# Fitting a minibinder around a methionine

A methionine sits on a helix of the DUF488 domain-containing protein from Magnetospirillum sp. ME-1, offering its flexible, greasy side chain to an 88-residue minibinder. All structures and binding outcomes here are computed, not measured.

Target sequence: MLTASWYTKLPDTCQVIGISRGTPRGMAKGYRQYKALAPGPWFRTANEEEYIERYFGEILGRLDPVQVVADLMSMAGGKTPTLVCYERPGGADWCHRAMVSLWLQQHLGIEVPEYGHDGFGLGHVMLPPLLRG

Starting binder: GKDKDFYKNMSDEELEAYAEKYAKVIEEYRKKNPGKLITSEDLNEVLQAARDSGAPDSAKKAVLAGLFGGKNKEEAKAIILEELKALQ

Computed backbone of the complex, before any changes:
């Protein structure tokens, strides 16, 4: 299982699964959407601290991590589930996809790195700065 | 999906036999990968081995629950059996 940006060029072994509230205009066919992992309507107005609290509490706190993995593996159809949102790696941006990586590491011991990067969970490249310490 | 009824009319003995098969898949995976963190390739391997043992798509959660929750084969089997009963 991987994370990436919508704009990352991924190999055919990856199944793109959108976890943002929307999708890019003109995105080529073949992606899936798993909106249970999308942030709430507060995502544009929340600061980092509020976003972290709400995403863990309201989104992830209401989900069974085993059921989430089962759903994502089913959507991937034997490919690698690749959870995507808009933020690109290599800048100052952070993304809730890194919080999913941390959540799956903590609950299930699963490695979910960003495509092309080694870190996962607490070491995930897109982790919110407040979670890094 | 349409395989949701696969376990519906099975006896407890039949369900236990399937739970044993899936628990053996997990045990063989763990022997091969001692103390490793679980990757996507590992999850696909476990699910494919379960499918080869006759697991329908509706059993995926049961197999994964056994993998993540069971510390040994017998714990994995017990968890899987409870999930299969829930599918009846």

That methionine is the target's Met73. The binder's third helix lies against it, while its fourth helix and a loop cover neighboring surface. Each design makes substitutions in the best design so far and is compared with it.

## S53Q and K60H

Binder Ser53 has no steady target contact, and Lys60 hydrogen-bonds to target Ser74. The variant is predicted to bind more strongly, and both substitutions carry forward. His60 keeps the bond and Gln53 makes no steady contact, so the contacts don't explain the gain.

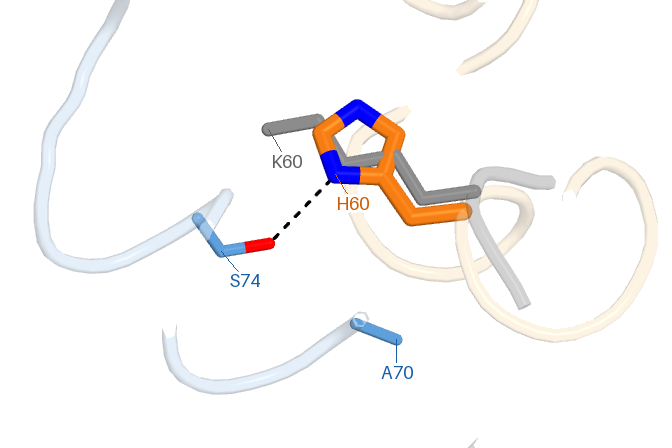
K60H near target Ala70 and Ser74, with the old side chain gray, the new one orange and target residues blue. Here and below, any dashes link polar atoms that lie close in one sampled model; the discussion ignores those that don't recur across predictions.

## L47V and K61R

Binder Leu47 rests on target Met73, while Lys61 forms a salt bridge with target Asp64 and touches Gln67. The pair produces looser predicted binding and is dropped. Both residues keep their partners, and Arg61 adds a hydrogen bond to Gln67. However, binder Asn44 loses contacts with target Met73, Gly78 and Lys79, which may outweigh it.

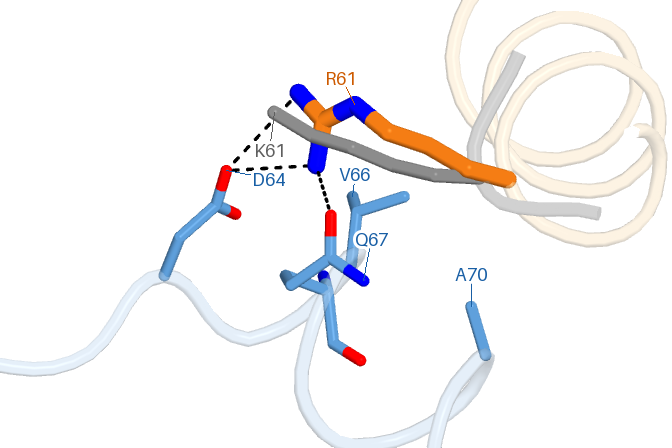
K61R with target Asp64, Val66, Gln67 and Ala70.

## Y18H and I38T

Binder Tyr18 has no steady target contact. Ile38 touches target Ile110 and pairs its backbone with Glu111. Against the best design so far, predicted binding is stronger, and both substitutions stay. Thr38 keeps the backbone bond and now leans on Glu111, while binder Ser40 gains contact with target Met73. His18 makes no steady contact, and neither substitution can be credited alone.

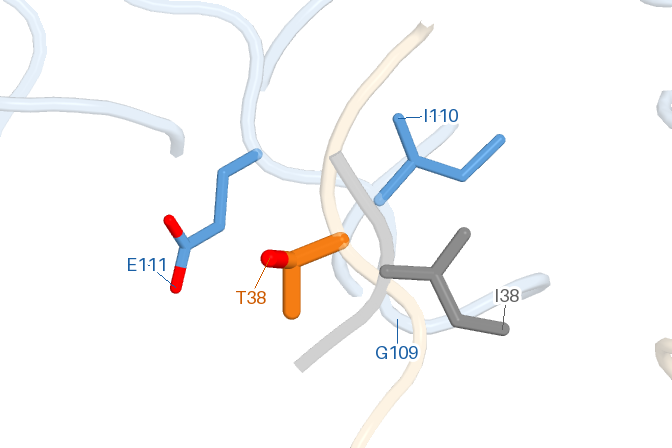
I38T beside target Gly109, Ile110 and Glu111.

## L47E and F68Y

Binder Leu47 touches target Met73, and Phe68 sits against target Val66, Val69, Leu108 and Ile110. The substitutions greatly weaken predicted binding and are discarded. No reliable pose emerges, but a charge and a hydroxyl could both be costly to bury against nonpolar surface.

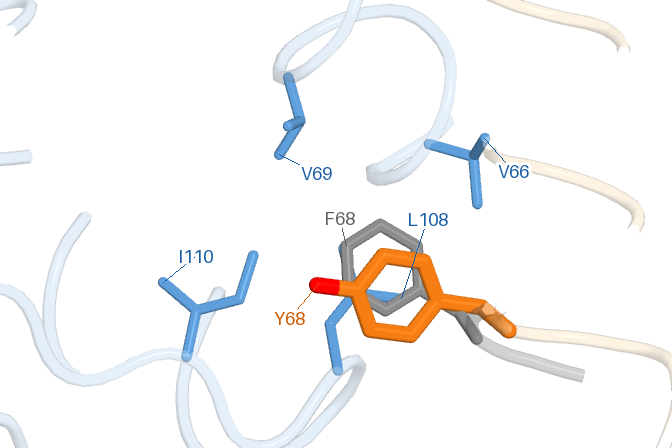
F68Y with target Val66, Val69, Leu108 and Ile110.

## L43Y and F68H

Binder Leu43 leans on target Met73, and Phe68 covers the valine, leucine and isoleucine patch. These changes are expected to make a much looser binder and are not kept. Tyr43 shifts to target Val69 and Ile110. His68 hydrogen-bonds to the backbone of target His107 but retains only Leu108 from the patch, probably a poor trade for the lost packing.

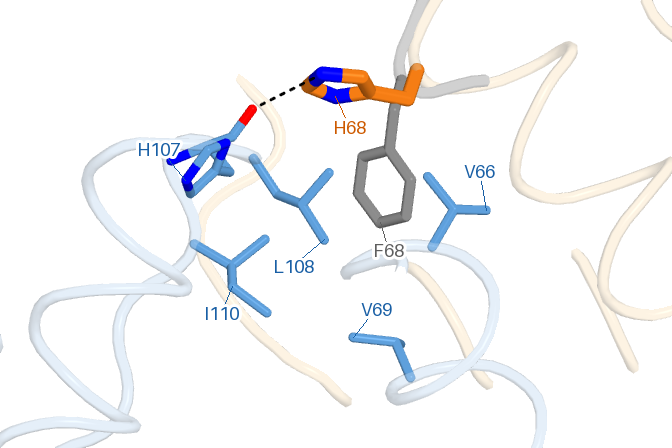
F68H among target Val66, Val69, His107, Leu108 and Ile110.

## L37G and F68M

Binder Leu37 only grazes target Gly109, while Phe68 spans the nonpolar patch. The predicted outcome is a large loss of binding, so both residues revert. Gly37 has no steady contact, and Met68 reaches target Leu108 and Ile110 but neither valine. A flexible chain may replace a flat ring poorly, though glycine could also loosen the loop.

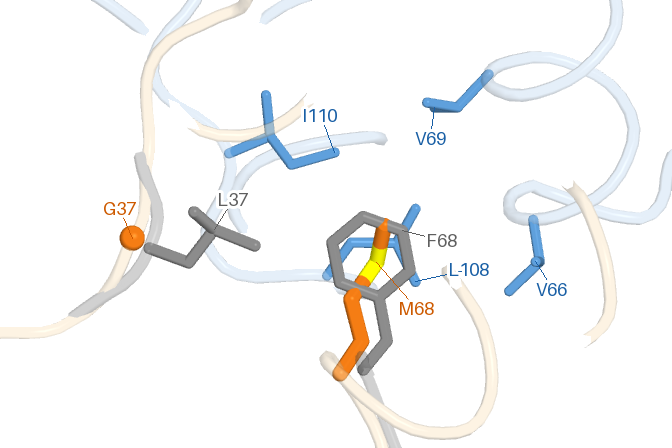
F68M and L37G, with target Val66, Val69, Leu108 and Ile110.

## N44D and L64H

Binder Asn44 touches target Met73 and Gly78 and hydrogen-bonds to the backbone of Gly78 and Lys79. Binder Leu64 covers target Val69 and Ala70. This variant is predicted to bind far less strongly and is set aside. Its pose is uncertain. Aspartate lacks asparagine's hydrogen-bond donor, and histidine brings polarity to a greasy spot, so either could be responsible.

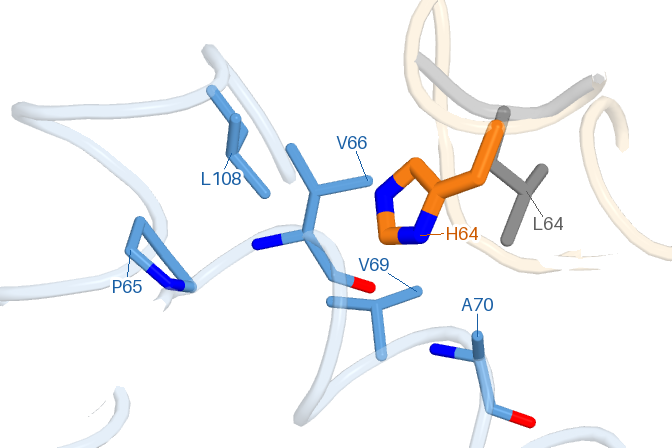
L64H laid onto the earlier design's pose, near target Pro65, Val66, Val69, Ala70 and Leu108.

## S40Y and L43N

Binder Ser40 hydrogen-bonds to the backbone of target Met1 and touches Met1 and Met73. Leu43 also meets Met73. Together the changes produce much looser modelled binding and are dropped. Tyr40 reaches target Thr80, Pro81 and the Lys79 backbone, but binder Asn44 loses its bonds to that loop, and Asn43 scarcely reaches Met73. The bulky ring may be displacing a useful neighbor.

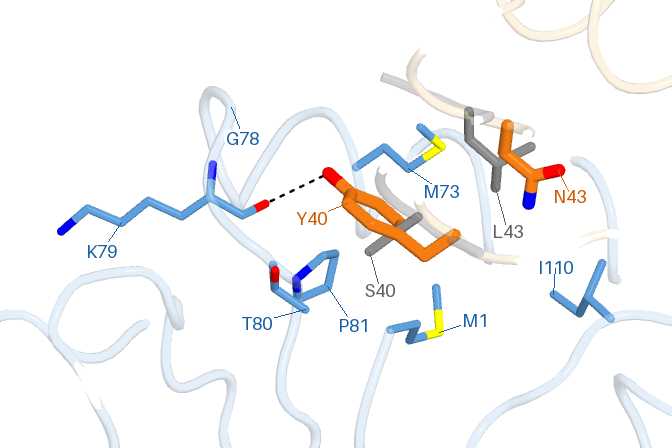
S40Y and L43N with target Met1, Met73, Gly78 through Pro81, and Ile110.

## N44Q and F68V

Binder Asn44 bridges target Met73 and the Gly78 loop, and Phe68 lies on the nonpolar patch. Predicted binding comes out far weaker, and neither substitution stays. Gln44 holds on to Met73 and the Lys79 backbone but loses Gly78, while Val68 merely brushes target Val66 and Leu108. One side chain seems too long, the other too short.

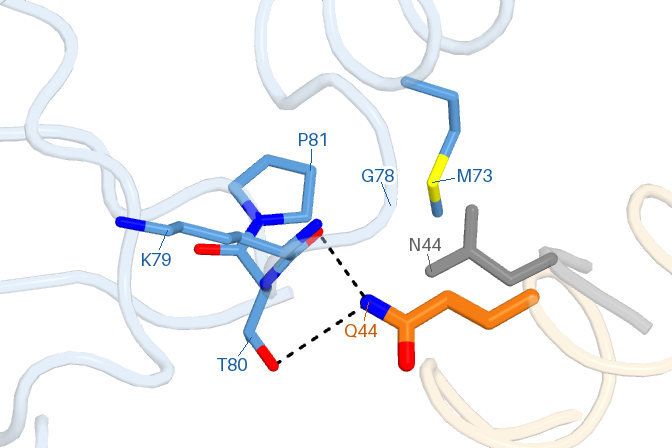
N44Q with target Met73 and Gly78 through Pro81.

## L43V and K61R

Binder Leu43 contacts target Met73, and Lys61 meets target Asp64 and Gln67. The pair sharply weakens computed binding and is discarded. Both keep their partners, but binder Ser40 and Asn44 lose contact with Met73. The shorter valine may unsettle this helix, although arginine, present in an earlier loss too, could contribute.

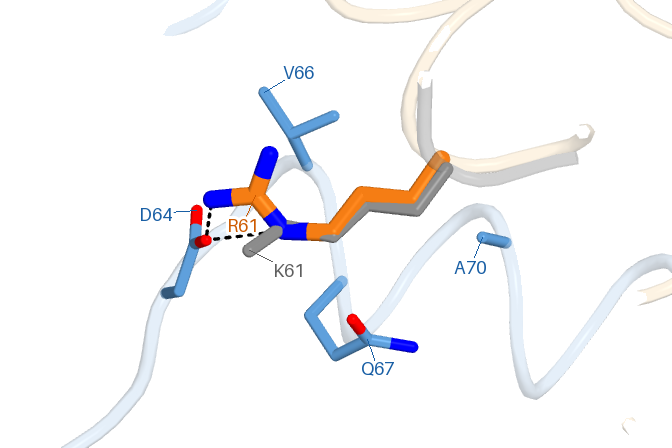
K61R beside target Asp64, Val66, Gln67 and Ala70.

## T38W and L47F

Binder Thr38 touches target Glu111 and pairs with its backbone, while Leu47 rests on target Met73. The substitutions are predicted to make a tighter binder, and both carry forward. Trp38 lies against target Ile110 and forms backbone bonds with Gly109 and Glu111, and Phe47 stays on Met73. Aromatic rings pack well against methionine sulfur, so either change could help. The gain comes despite losing the bonds from binder Asn44 to target Lys79 and from binder His60 to target Ser74.

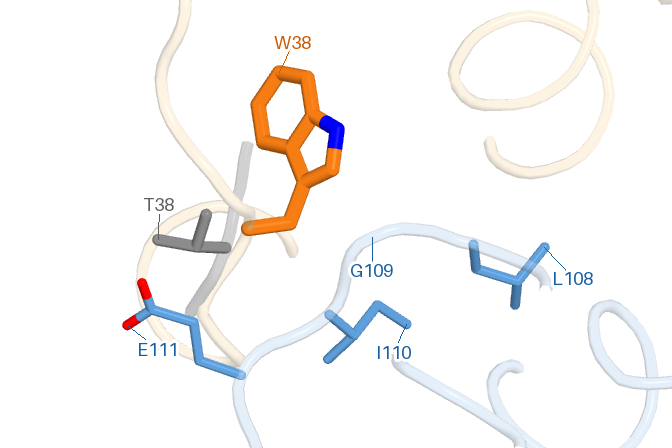
T38W along target Leu108, Gly109, Ile110 and Glu111.

## N44I and A86K

Binder Asn44 touches target Met73 and still hydrogen-bonds to the Gly78 backbone. Ala86 has no steady target contact. The expected outcome is a steep loss of binding, and the pair is dropped. Ile44 only skims the site, and its side chain cannot hydrogen-bond. Since Lys86 makes no steady contact, position 44 is the likelier cause.

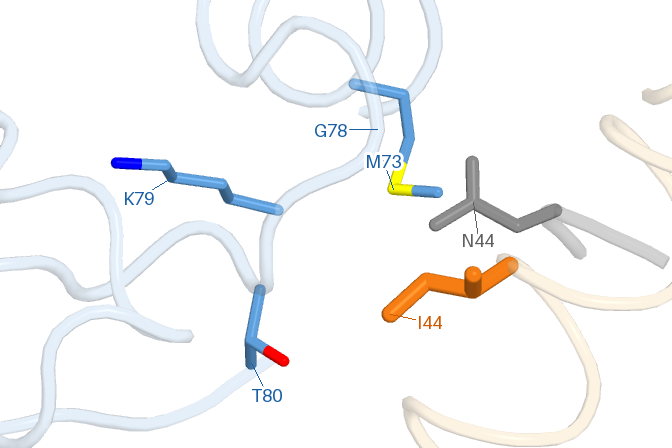
N44I with target Met73, Gly78, Lys79 and Thr80.

## L43F and F47P

Binder Leu43 and Phe47 both press on target Met73. The variant is expected to bind much less strongly and is not kept. No dependable pose is found. Proline may disrupt the third helix, and a ring at position 43 may crowd it.

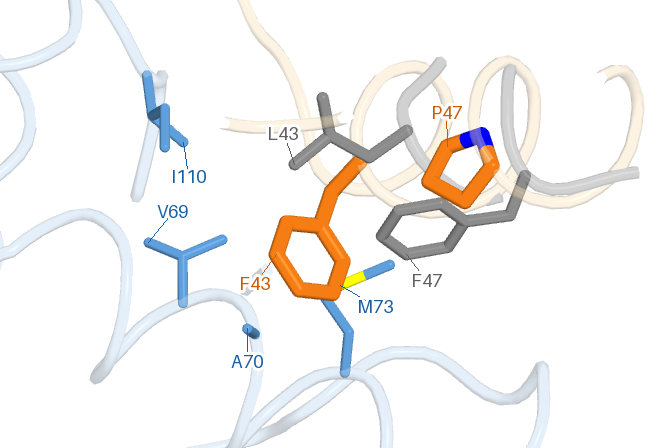
L43F and F47P laid onto the earlier design's pose, with target Val69, Ala70, Met73 and Ile110.

## N44F and E82A

Binder Asn44 bonds to the backbone of target Gly78 beside Met73, while Glu82 has no steady target contact. The changes produce far looser predicted binding and are discarded. Phe44 touches both target residues without the hydrogen bond, and Ala82 makes no steady contact. Packing alone seems insufficient here.

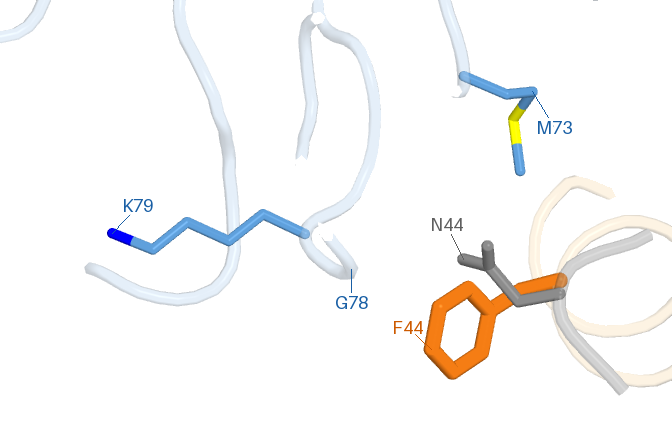
N44F with target Met73, Gly78 and Lys79.

## E41T and F68G

Binder Glu41 grazes target Thr80, and Phe68 now rests on target Leu108 and Ile110. Modelled binding is far weaker, so both residues revert. The pose is unresolved, but glycine would leave the patch uncovered and could destabilize the fourth helix.

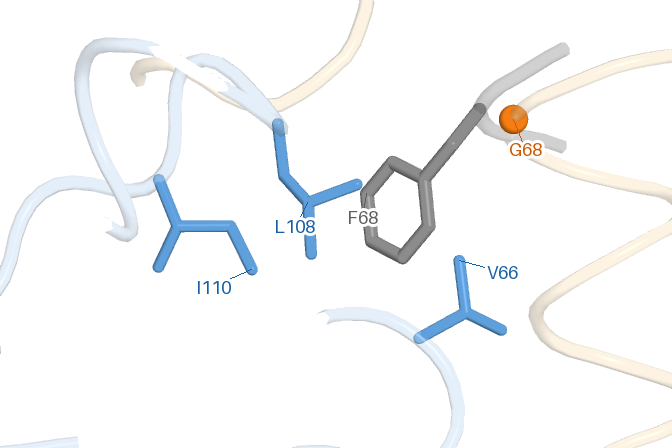
F68G with target Val66, Leu108 and Ile110.

## N44L and F47M

Binder Asn44 and Phe47 share target Met73, with Asn44 also bonded to target Gly78. The substitutions greatly weaken predicted binding and are dropped. Met47 remains on Met73, and Leu44 touches Met73, Gly78 and Lys79 without a hydrogen bond. Leucine is close to asparagine in size, which hints that the amide matters, though losing the ring at position 47 may also hurt.

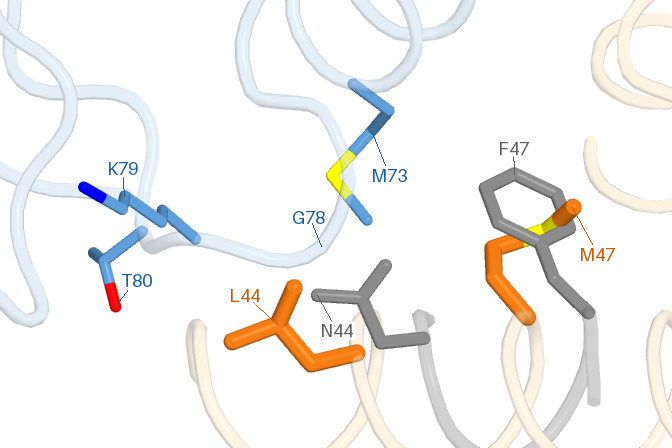
N44L and F47M with target Met73, Gly78, Lys79 and Thr80.

## What this target wants

The best design overall carries Y18H, I38W, L47F, S53Q and K60H. It is predicted to bind far better than the start, with a confidently modelled interface.

Final binder: GKDKDFYKNMSDEELEAHAEKYAKVIEEYRKKNPGKLWTSEDLNEVFQAARDQGAPDSAHKAVLAGLFGGKNKEEAKAIILEELKALQ

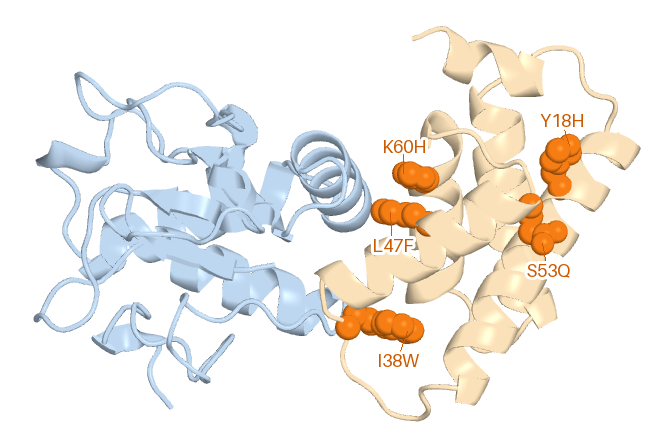
The final complex, with the target pale blue, the binder pale orange and side chains that differ from the start as orange spheres.

The predictions favor surrounding target Met73 with nonpolar side chains, here binder Leu43 and Phe47. Beside them they favor compact polar residues that reach the target backbone: Ser40 for Met1 and Asn44 for Gly78. Every design replacing Asn44 fares far worse.

On the fourth helix, they favor Phe68 against target Leu108 and Ile110, Leu64 over target Val69 and Ala70, and Lys61 opposite target Asp64 and Gln67. In the loop, Leu37 supplies packing, and position 38 pairs its backbone with target Gly109 and Glu111, with room for tryptophan over Ile110.

The models argue against smaller or more polar residues at positions 43 and 68, polarity at 64, extra bulk at 40 or 43, charge or proline at 47, and arginine at 61. Because every substitution came with a partner, these single-position preferences remain inferences.